A tryptophan on a β-strand, with an arginine and a tyrosine elsewhere in the same site, marked the binding surface of the target, a Streptomyces protein containing a polynucleotide kinase (PNKP) phosphatase domain. All structures here were computed, so every effect on binding is a prediction and none a measurement.

Target sequence: MNGGASGVAAPPVTQYVPDPALPTAVMCDIDGTLALTGDRGPYDFSRCERDLLNESVRHALDAFRRADGDVIVLLSGRGEEHRPQTEAWLRRHEVPYDELWMRAAGDTRRDDVVKAELFDTHVRHRYAVRISLDDRDRVVAIWRRMGLPTWQVNYGDF

Starting minibinder, the initial lead: MKVRSIVDSEEDAKLAYKLAVEFLKQKGLKPKSNGMSKEAVEKVGLSSSEAERAIVKLPDGTYFVEVLEENDN

This is the structural model for those sequences.
Amino acid sequence: MNGGASGVAAPPVTQYVPDPALPTAVMCDIDGTLALTGDRGPYDFSRCERDLLNESVRHALDAFRRADGDVIVLLSGRGEEHRPQTEAWLRRHEVPYDELWMRAAGDTRRDDVVKAELFDTHVRHRYAVRISLDDRDRVVAIWRRMGLPTWQVNYGDF
Amino acid sequence: MKVRSIVDSEEDAKLAYKLAVEFLKQKGLKPKSNGMSKEAVEKVGLSSSEAERAIVKLPDGTYFVEVLEENDN
């Protein structure tokens, strides 16, 4: 196996066809999407409680929930050890969400691997997901490869 | 500053456009009503008419949405 040096083969994916009998849901990423990380960088979670809210994303989540009855599921690459700070931040900013699934403590795998696993474990069989919001190319690629409608968004001076 | 969205439907593109404008206004910036960045035009290969829009359907069927604030290119 020669993938080790670059190490970055995309994970294999199972196709996703939403079951229309299940409740509808919207998935949303936190870092870089709902939370504006500023100077701390996307992997420095020690100061995540200081992040600014992306108010337009919160507005979109509120609209999906109010207008369409969508369950709001947050999938985050933040480790579970940061759950208290993350939930406090979400509560302080009045983010409309129903579920929050996070990377297991000590899990150092790539975001796309982790998020695909969180989706398969907690979301795929419980909800008919209408769209996923995310900012990172690798994660967006996984969603699109499995057939999940995706909204990739990037903010700033890129 | 700019907001870039890539979505899978025209309906979502229109929503992404509205939210991009809202975001820039909330940051105290003045969003342009249309016009792609020079970087987007070059990388995506947009025609002159496409470069003047805020929403363009790409050959792969996705919709490229970009809103710049007044001082960005």
């Amino acid at each position: 196996m020669n993938g080790g040096a670059s190490g970055v083969a995309a994970p294999p994916v199972t196709q996703y066809v939403p079951d229309p009998a299940l409740p509808t849901a919207v998935m949303c990423d936190i870092d870089g999407t709902l939370a504006l990380t500023g100077d701390r960088g996307p992997y420095d979670f020690s100061r995540c409680e200081r992040d600014l809210l992306n108010e337009s994303v919160r507005h979109a989540l509120d609209a999906f929930r109010r207008a369409d009855g969508d369950v709001i599921v947050l999938l985050s690459g933040r480790g579970e050890e940061h759950r208290p700070q993350t939930e406090a931040w979400l509560r302080r900013h009045e983010v409309p969400y129903d579920e929050l699934w996070m990377r297991a403590a000590g899990d150092t795998r790539r975001d796309d691997v982790v998020k695909a696993e969180l989706f398969d474990t907690h979301v795929r069989h419980r909800y008919a997901v209408r769209i996923s919001l995310d900012d990172r190319d690798r994660v967006v690629a996984i969603w699109r490869r499995m057939g999940l409608p995706t909204w990739q968004v990037n903010y700033g001076d890129f | 500053m700019k907001v870039r969205s890539i979505v899978d439907s025209e309906e979502d593109a229109k929503l992404a456009y509205k939210l991009a404008v809202e975001f820039l206004k909330q940051k105290g910036l003045k969003p342009k009503s249309n016009g792609m960045s020079k970087e987007a035009v070059e990388k995506v290969g947009l025609s002159s008419s496409e470069a003047e829009r805020a929403i363009v359907k790409l050959p792969d069927g996705t919709y490229f949405v970009e809103v710049l604030e007044e001082n960005d290119n």

## Candidate 1

Binding was modelled for D8L with E22Y, and the result was a large loss. Binder Asp8, in a loop, had formed a salt bridge with target Arg144, while Glu22 in the first helix had hydrogen-bonded to target His59. Both carboxylates were removed, and no reliable pose emerged.

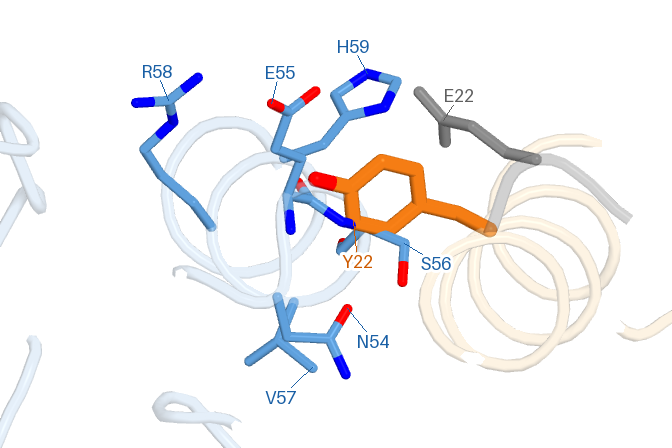
E22Y overlaid on the earlier pose, with the old side chain gray, the new one orange and target residues Asn54 to His59 blue. These views use one predicted model apiece and draw its polar contacts as dashes; the text counts only contacts that most of the models share.

## Candidate 2

R4P with D8A was expected to weaken binding greatly. Proline lacks the amide hydrogen used in strand pairing, which may have disrupted binder Arg4's backbone bond to target Asn154. Alanine could not replace the salt bridge, and the binder's placement became uncertain.

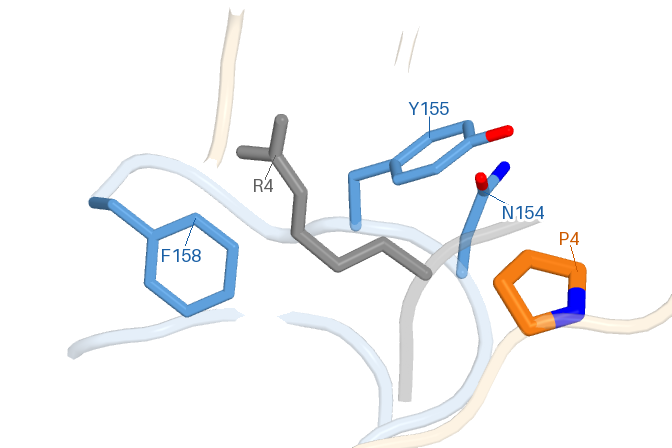
R4P beside target Asn154, Tyr155 and Phe158.

## Candidate 3

With D8L and D12H, predicted engagement faded sharply. The binder gave up both the acid that paired with target Arg144 and a first-helix acid that grazed target Ile131. No dependable pose showed where their replacements lay.

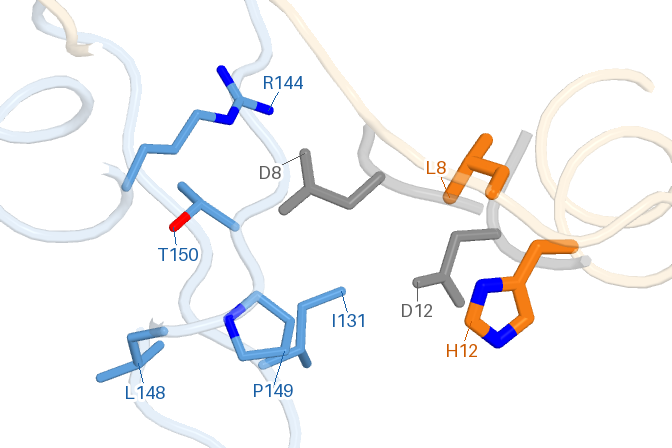
D8L and D12H overlaid on the earlier pose, near target Ile131, Arg144 and Thr150.

## Candidate 4

Against the current lead, I6L with Q26R lost heavily on predicted affinity. Binder Ile6 had bonded through its backbone to target Arg144 and Gln152, whereas Gln26 had only brushed target Glu55 and Ser56. Leucine favors strands less than β-branched isoleucine, a possible cause, but the complex could not be modelled reliably.

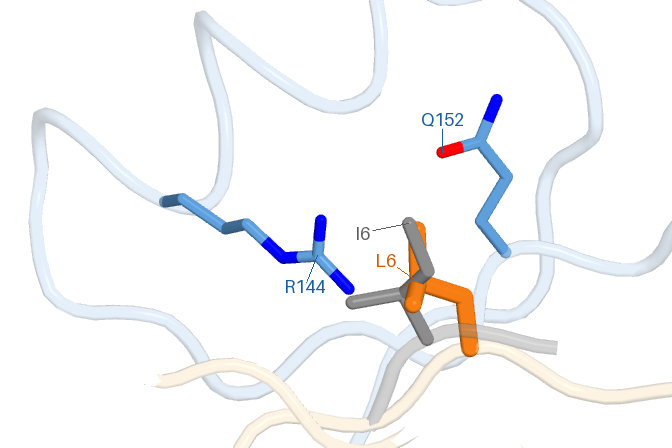
I6L beside target Arg144 and Gln152.

## Candidate 5

Predicted affinity for D12L with A40S was greatly improved. Binder Leu12 packed against target Ile131, which aspartate had scarcely reached, plausibly giving a nonpolar patch a better partner. Position 40, in the binder's second helix, made no steady contact before or after, though neither change was tested alone.

The pose also shifted: binder Asp8 gained a backbone bond to target Thr150, while the binder's first two residues lost contacts with target Gly156 and Asp157. This candidate became the current lead.

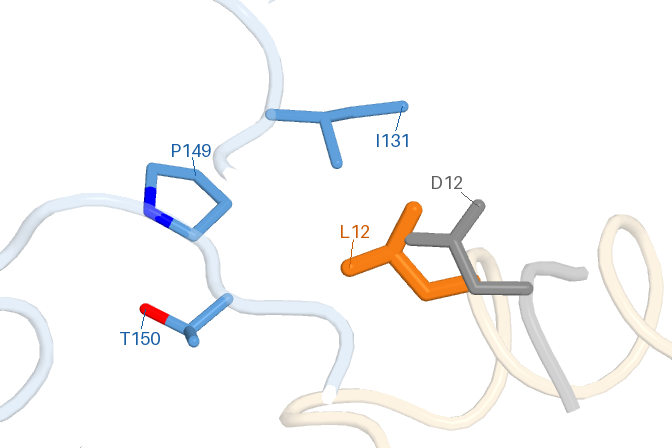
D12L beside target Ile131, Pro149 and Thr150.

## Candidate 6

Modelled binding for K27R with N73Q showed a large loss. Arginine kept the salt bridge that binder Lys27, in the first helix, had made to target Glu55, and the binder's last residue still had no steady contact. The contacts did not explain so large a drop.

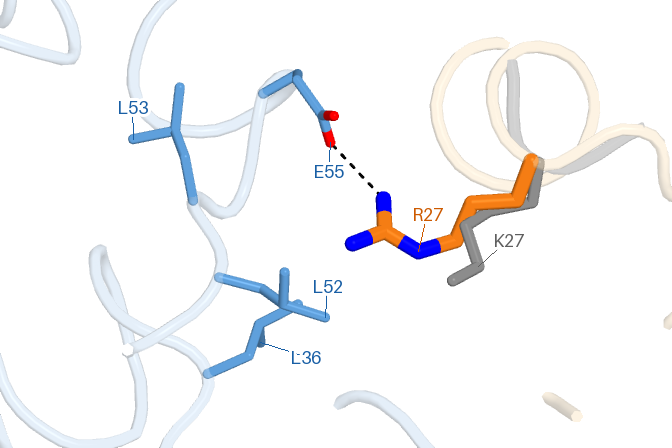
K27R near target Leu36 and Glu55, with the old binder overlaid on the new pose.

## Candidate 7

D8E with K27G was expected to weaken binding severely. The binder's longer Glu8 still paired with target Arg144, but the hydrogen bonds to target Thr150 disappeared and the pose shifted. Glycine erased the salt bridge to target Glu55 and may also have loosened the helix.

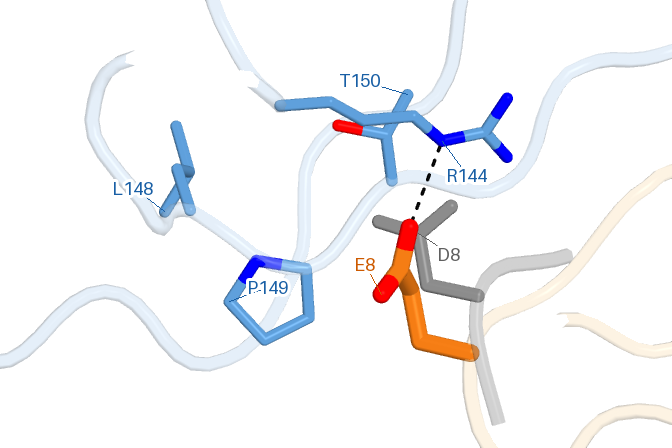
D8E beside target Arg144, Pro149 and Thr150.

## Candidate 8

With V3Y and S5L, computed engagement faded. Both larger side chains on the binder's first strand added packing, Tyr3 against target Trp151 and Leu5 against target Val153. However, binder Ser5's hydrogen bond to the tryptophan and Asp8's backbone bond to target Thr150 were lost, suggesting that bulk disturbed the strand's fit.

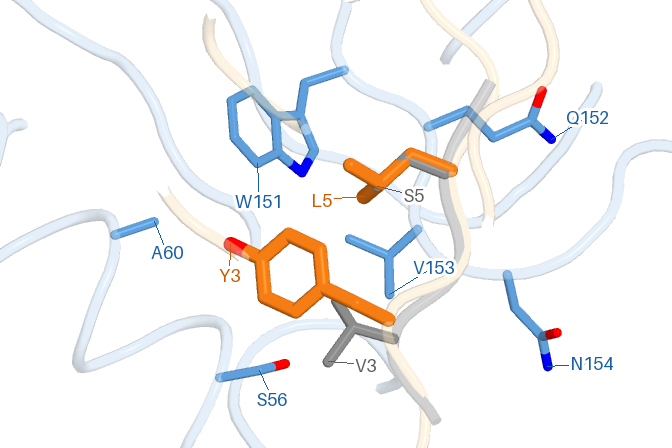
V3Y and S5L near target Ser56, Trp151 and Val153.

## Candidate 9

Against the current lead, E22D with F23H lost on predicted affinity. Binder residue 22 stayed at the fringe of target His59, and His23 lay against target Glu55, Ser56 and His59 as phenylalanine had. With contacts unchanged, histidine's polarity and aspartate's poor helix propensity were only possible explanations.

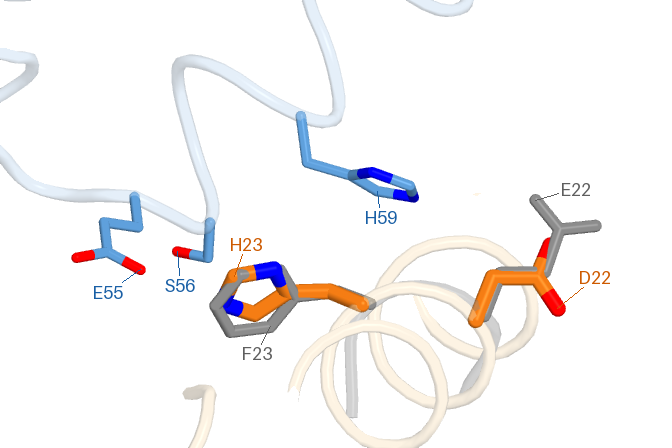
E22D and F23H beside target Glu55, Ser56 and His59.

## Candidate 10

Predicted affinity for R4L with Q26S was improved. Binder Arg4 had only skimmed the target in the current lead, whereas leucine packed against target Asn154 and Tyr155, and binder Lys2 gained a hydrogen bond to that tyrosine. The closer fit may have outweighed the loss of binder Gln26's bond to target His59. Both changes were carried forward.

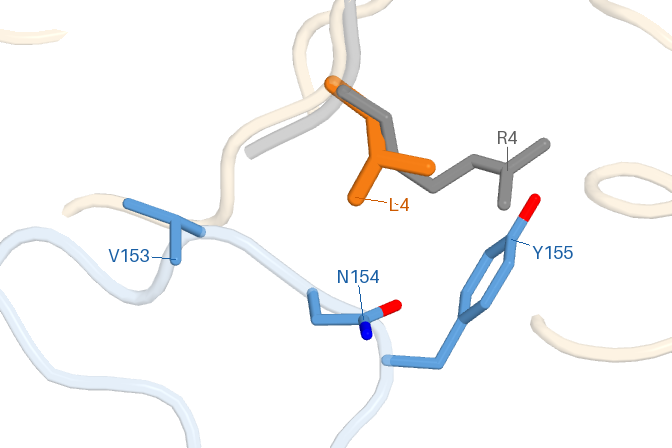
R4L beside target Val153, Asn154 and Tyr155.

## Candidate 11

Binding was modelled for K43T with F64L, and the result was a loss. The binder's Lys43, in the second helix, and Phe64, in the third strand, had both rested against target Tyr155. Threonine hardly reached it and leucine made no steady contact, probably leaving the ring less covered.

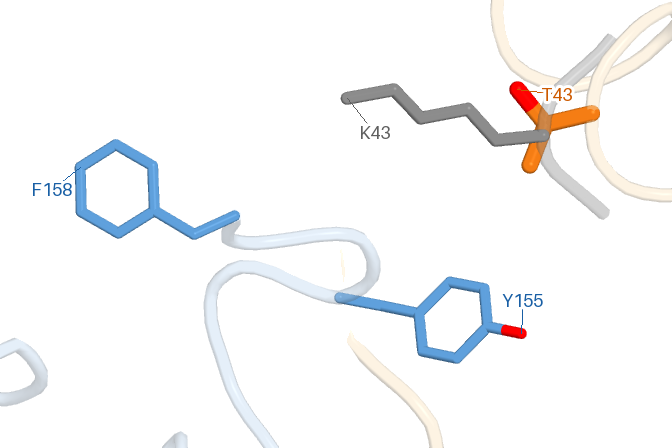
K43T near target Tyr155 and Phe158.

## Candidate 12

V7W with D8N was expected to weaken binding greatly. Binder Trp7 extended valine's contact with target Trp151 to Ile131 and Thr150. Neutral Asn8, however, lost the salt bridge to target Arg144 and the backbone pairing with target Thr150. Lost charge, added bulk or both could have been responsible.

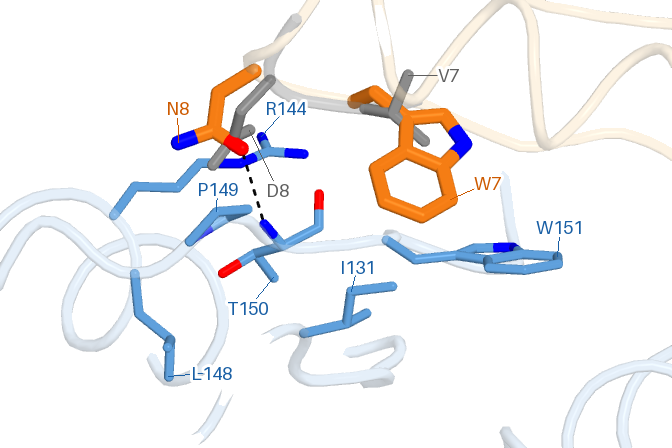
V7W and D8N near target Ile131, Arg144, Thr150 and Trp151.

## Candidate 13

With I6D and L15R, predicted engagement fell steeply, and no trustworthy pose remained. Binder Ile6 had paired with target Gln152, and Leu15 in the first helix had leaned on target Trp151. Aspartate suits strands poorly, and both changes put charge where nonpolar side chains had packed.

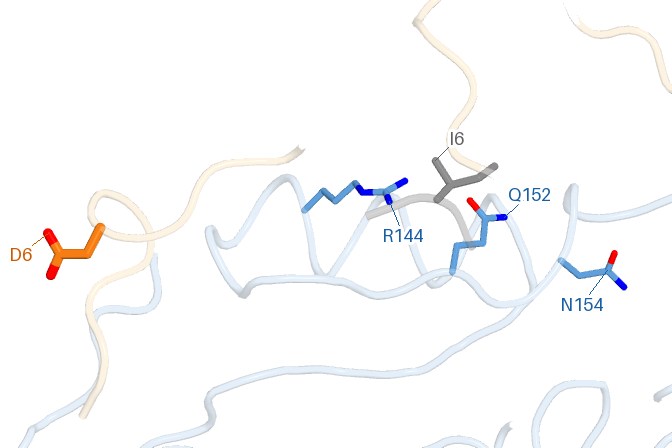
I6D overlaid on the earlier pose, near target Arg144, Gln152 and Asn154.

## Candidate 14

Against the current lead, A16I with V44M lost heavily on computed affinity. The larger helix residues kept their respective target partners, Trp151 and Tyr155, but binder Val3 and Ile6 lost packing and Asp8 lost its backbone bond to target Thr150. Extra volume may have wedged the surfaces apart.

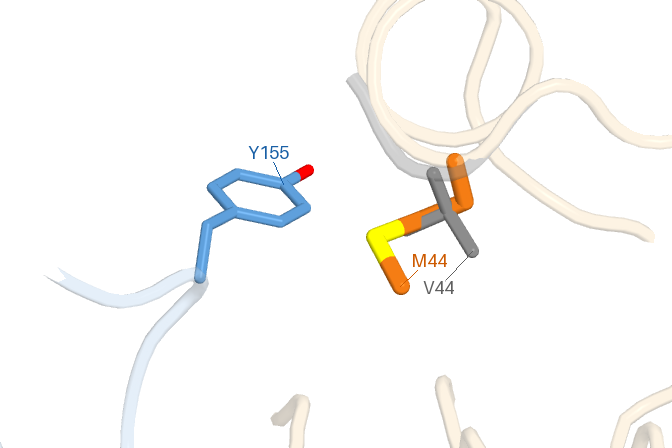
V44M beside target Tyr155.

## Candidate 15

Predicted affinity for E22L with E66D was badly compromised. The binder's two glutamates had made only glancing contact with target His59 and Tyr155, respectively, so direct contacts explained little. Binder Lys2 and Leu4 both lost their hold on the tyrosine, suggesting an indirect effect.

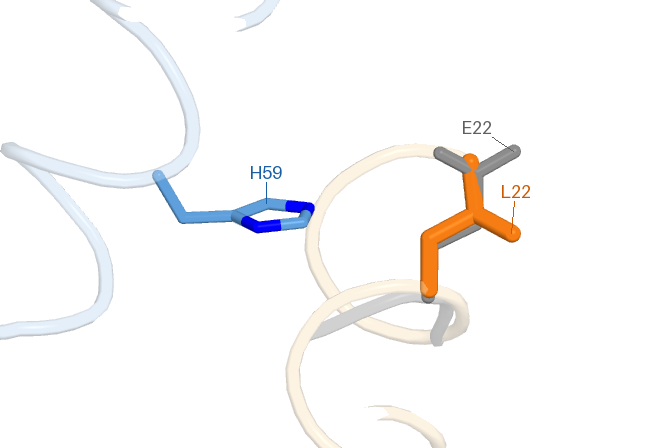
E22L beside target His59.

## Candidate 16

Modelled binding for K2T with K27H showed a large loss. Threonine gave up binder Lys2's hydrogen bond to target Tyr155, and histidine reduced the salt bridge with target Glu55 to a hydrogen bond. Both replacements were shorter than lysine and largely uncharged.

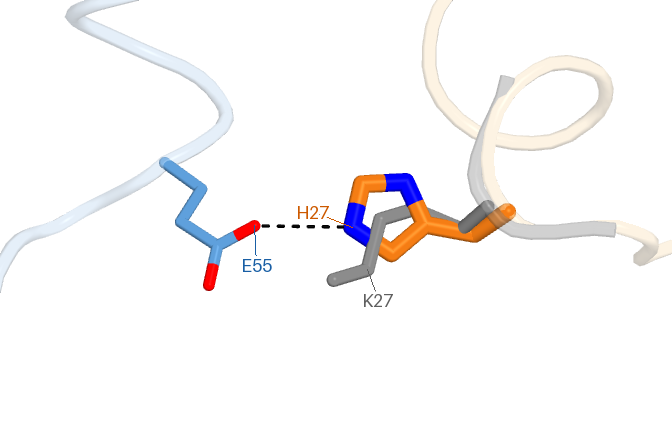
K27H beside target Glu55.

## Candidate 17

D8S with K27S was expected to weaken binding severely. The salt bridges to target Arg144 and Glu55 both vanished, and the binder adopted a different pose, its Ser8 bonding to target Asp68. The two charge pairs had probably helped set its orientation.

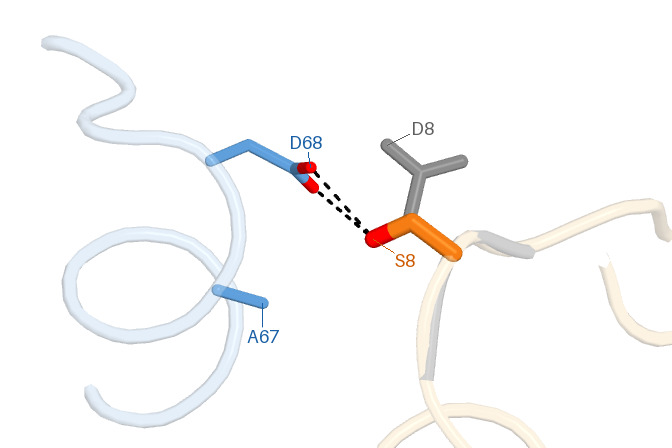
D8S near target Ala67 and Asp68, with the old binder overlaid on the new pose.

## Candidate 18

With S5L and L15E, predicted engagement faded sharply. Binder Glu15 lost leucine's packing against target Trp151, consistent with a carboxylate's poor match to an aromatic face. As in candidate 8, binder Leu5 reached target Val153 while Asp8 lost its backbone bond to target Thr150.

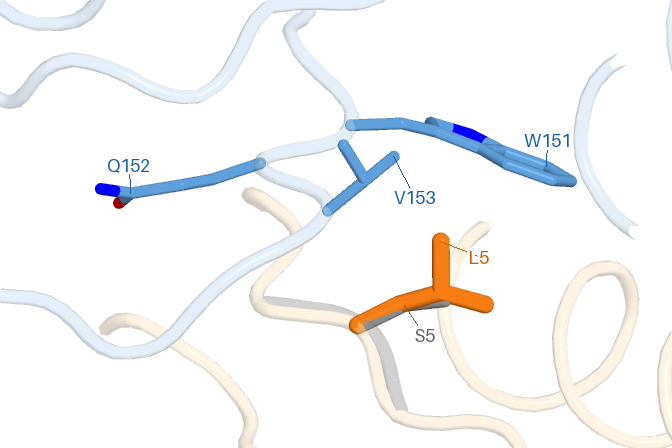
S5L beside target Trp151, Gln152 and Val153.

## The design and its target

Candidate 10, carrying R4L, D12L, Q26S and A40S, was the best overall. It ranked far above the start in predicted binding, with a confidently modelled interface.

Final sequence: MKVLSIVDSEELAKLAYKLAVEFLKSKGLKPKSNGMSKESVEKVGLSSSEAERAIVKLPDGTYFVEVLEENDN

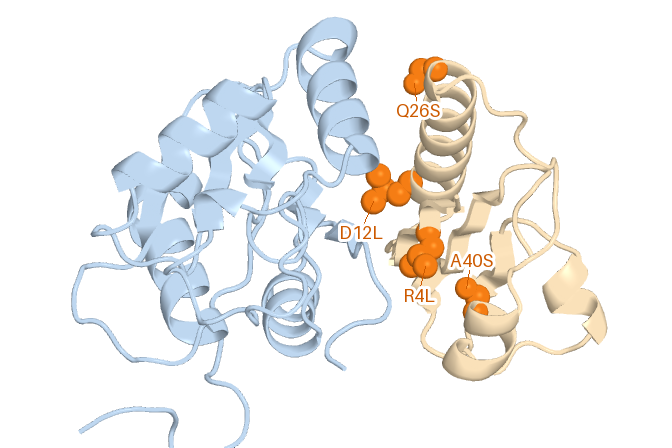
The final complex, with the target pale blue, the binder pale orange and side chains differing from the start as orange spheres.

Because changes came in pairs, preferences at single positions remained inferences. The predictions favored a binder strand paired through Ile6 with target Gln152, together with two salt bridges: binder Asp8 to target Arg144, and binder Lys27 to target Glu55. They favored leucine at binder positions 4 and 12, facing target Tyr155 and Ile131, and nonpolar Leu19 and Phe23 against the target's helix. Target Trp151 was best met by the binder's small Ser5 and Ala16 and aliphatic Val7 and Leu15. Target Tyr155 was enclosed by binder Glu39, Lys43, Val44 and Phe64, with hydrogen bonds from Lys2 and Ser40.

The predictions disfavored replacing binder Asp8 or Lys27, even with like charges, as well as placing poor strand formers in the first strand, adding bulk or charge around target Trp151, and shortening the side chains that covered target Tyr155.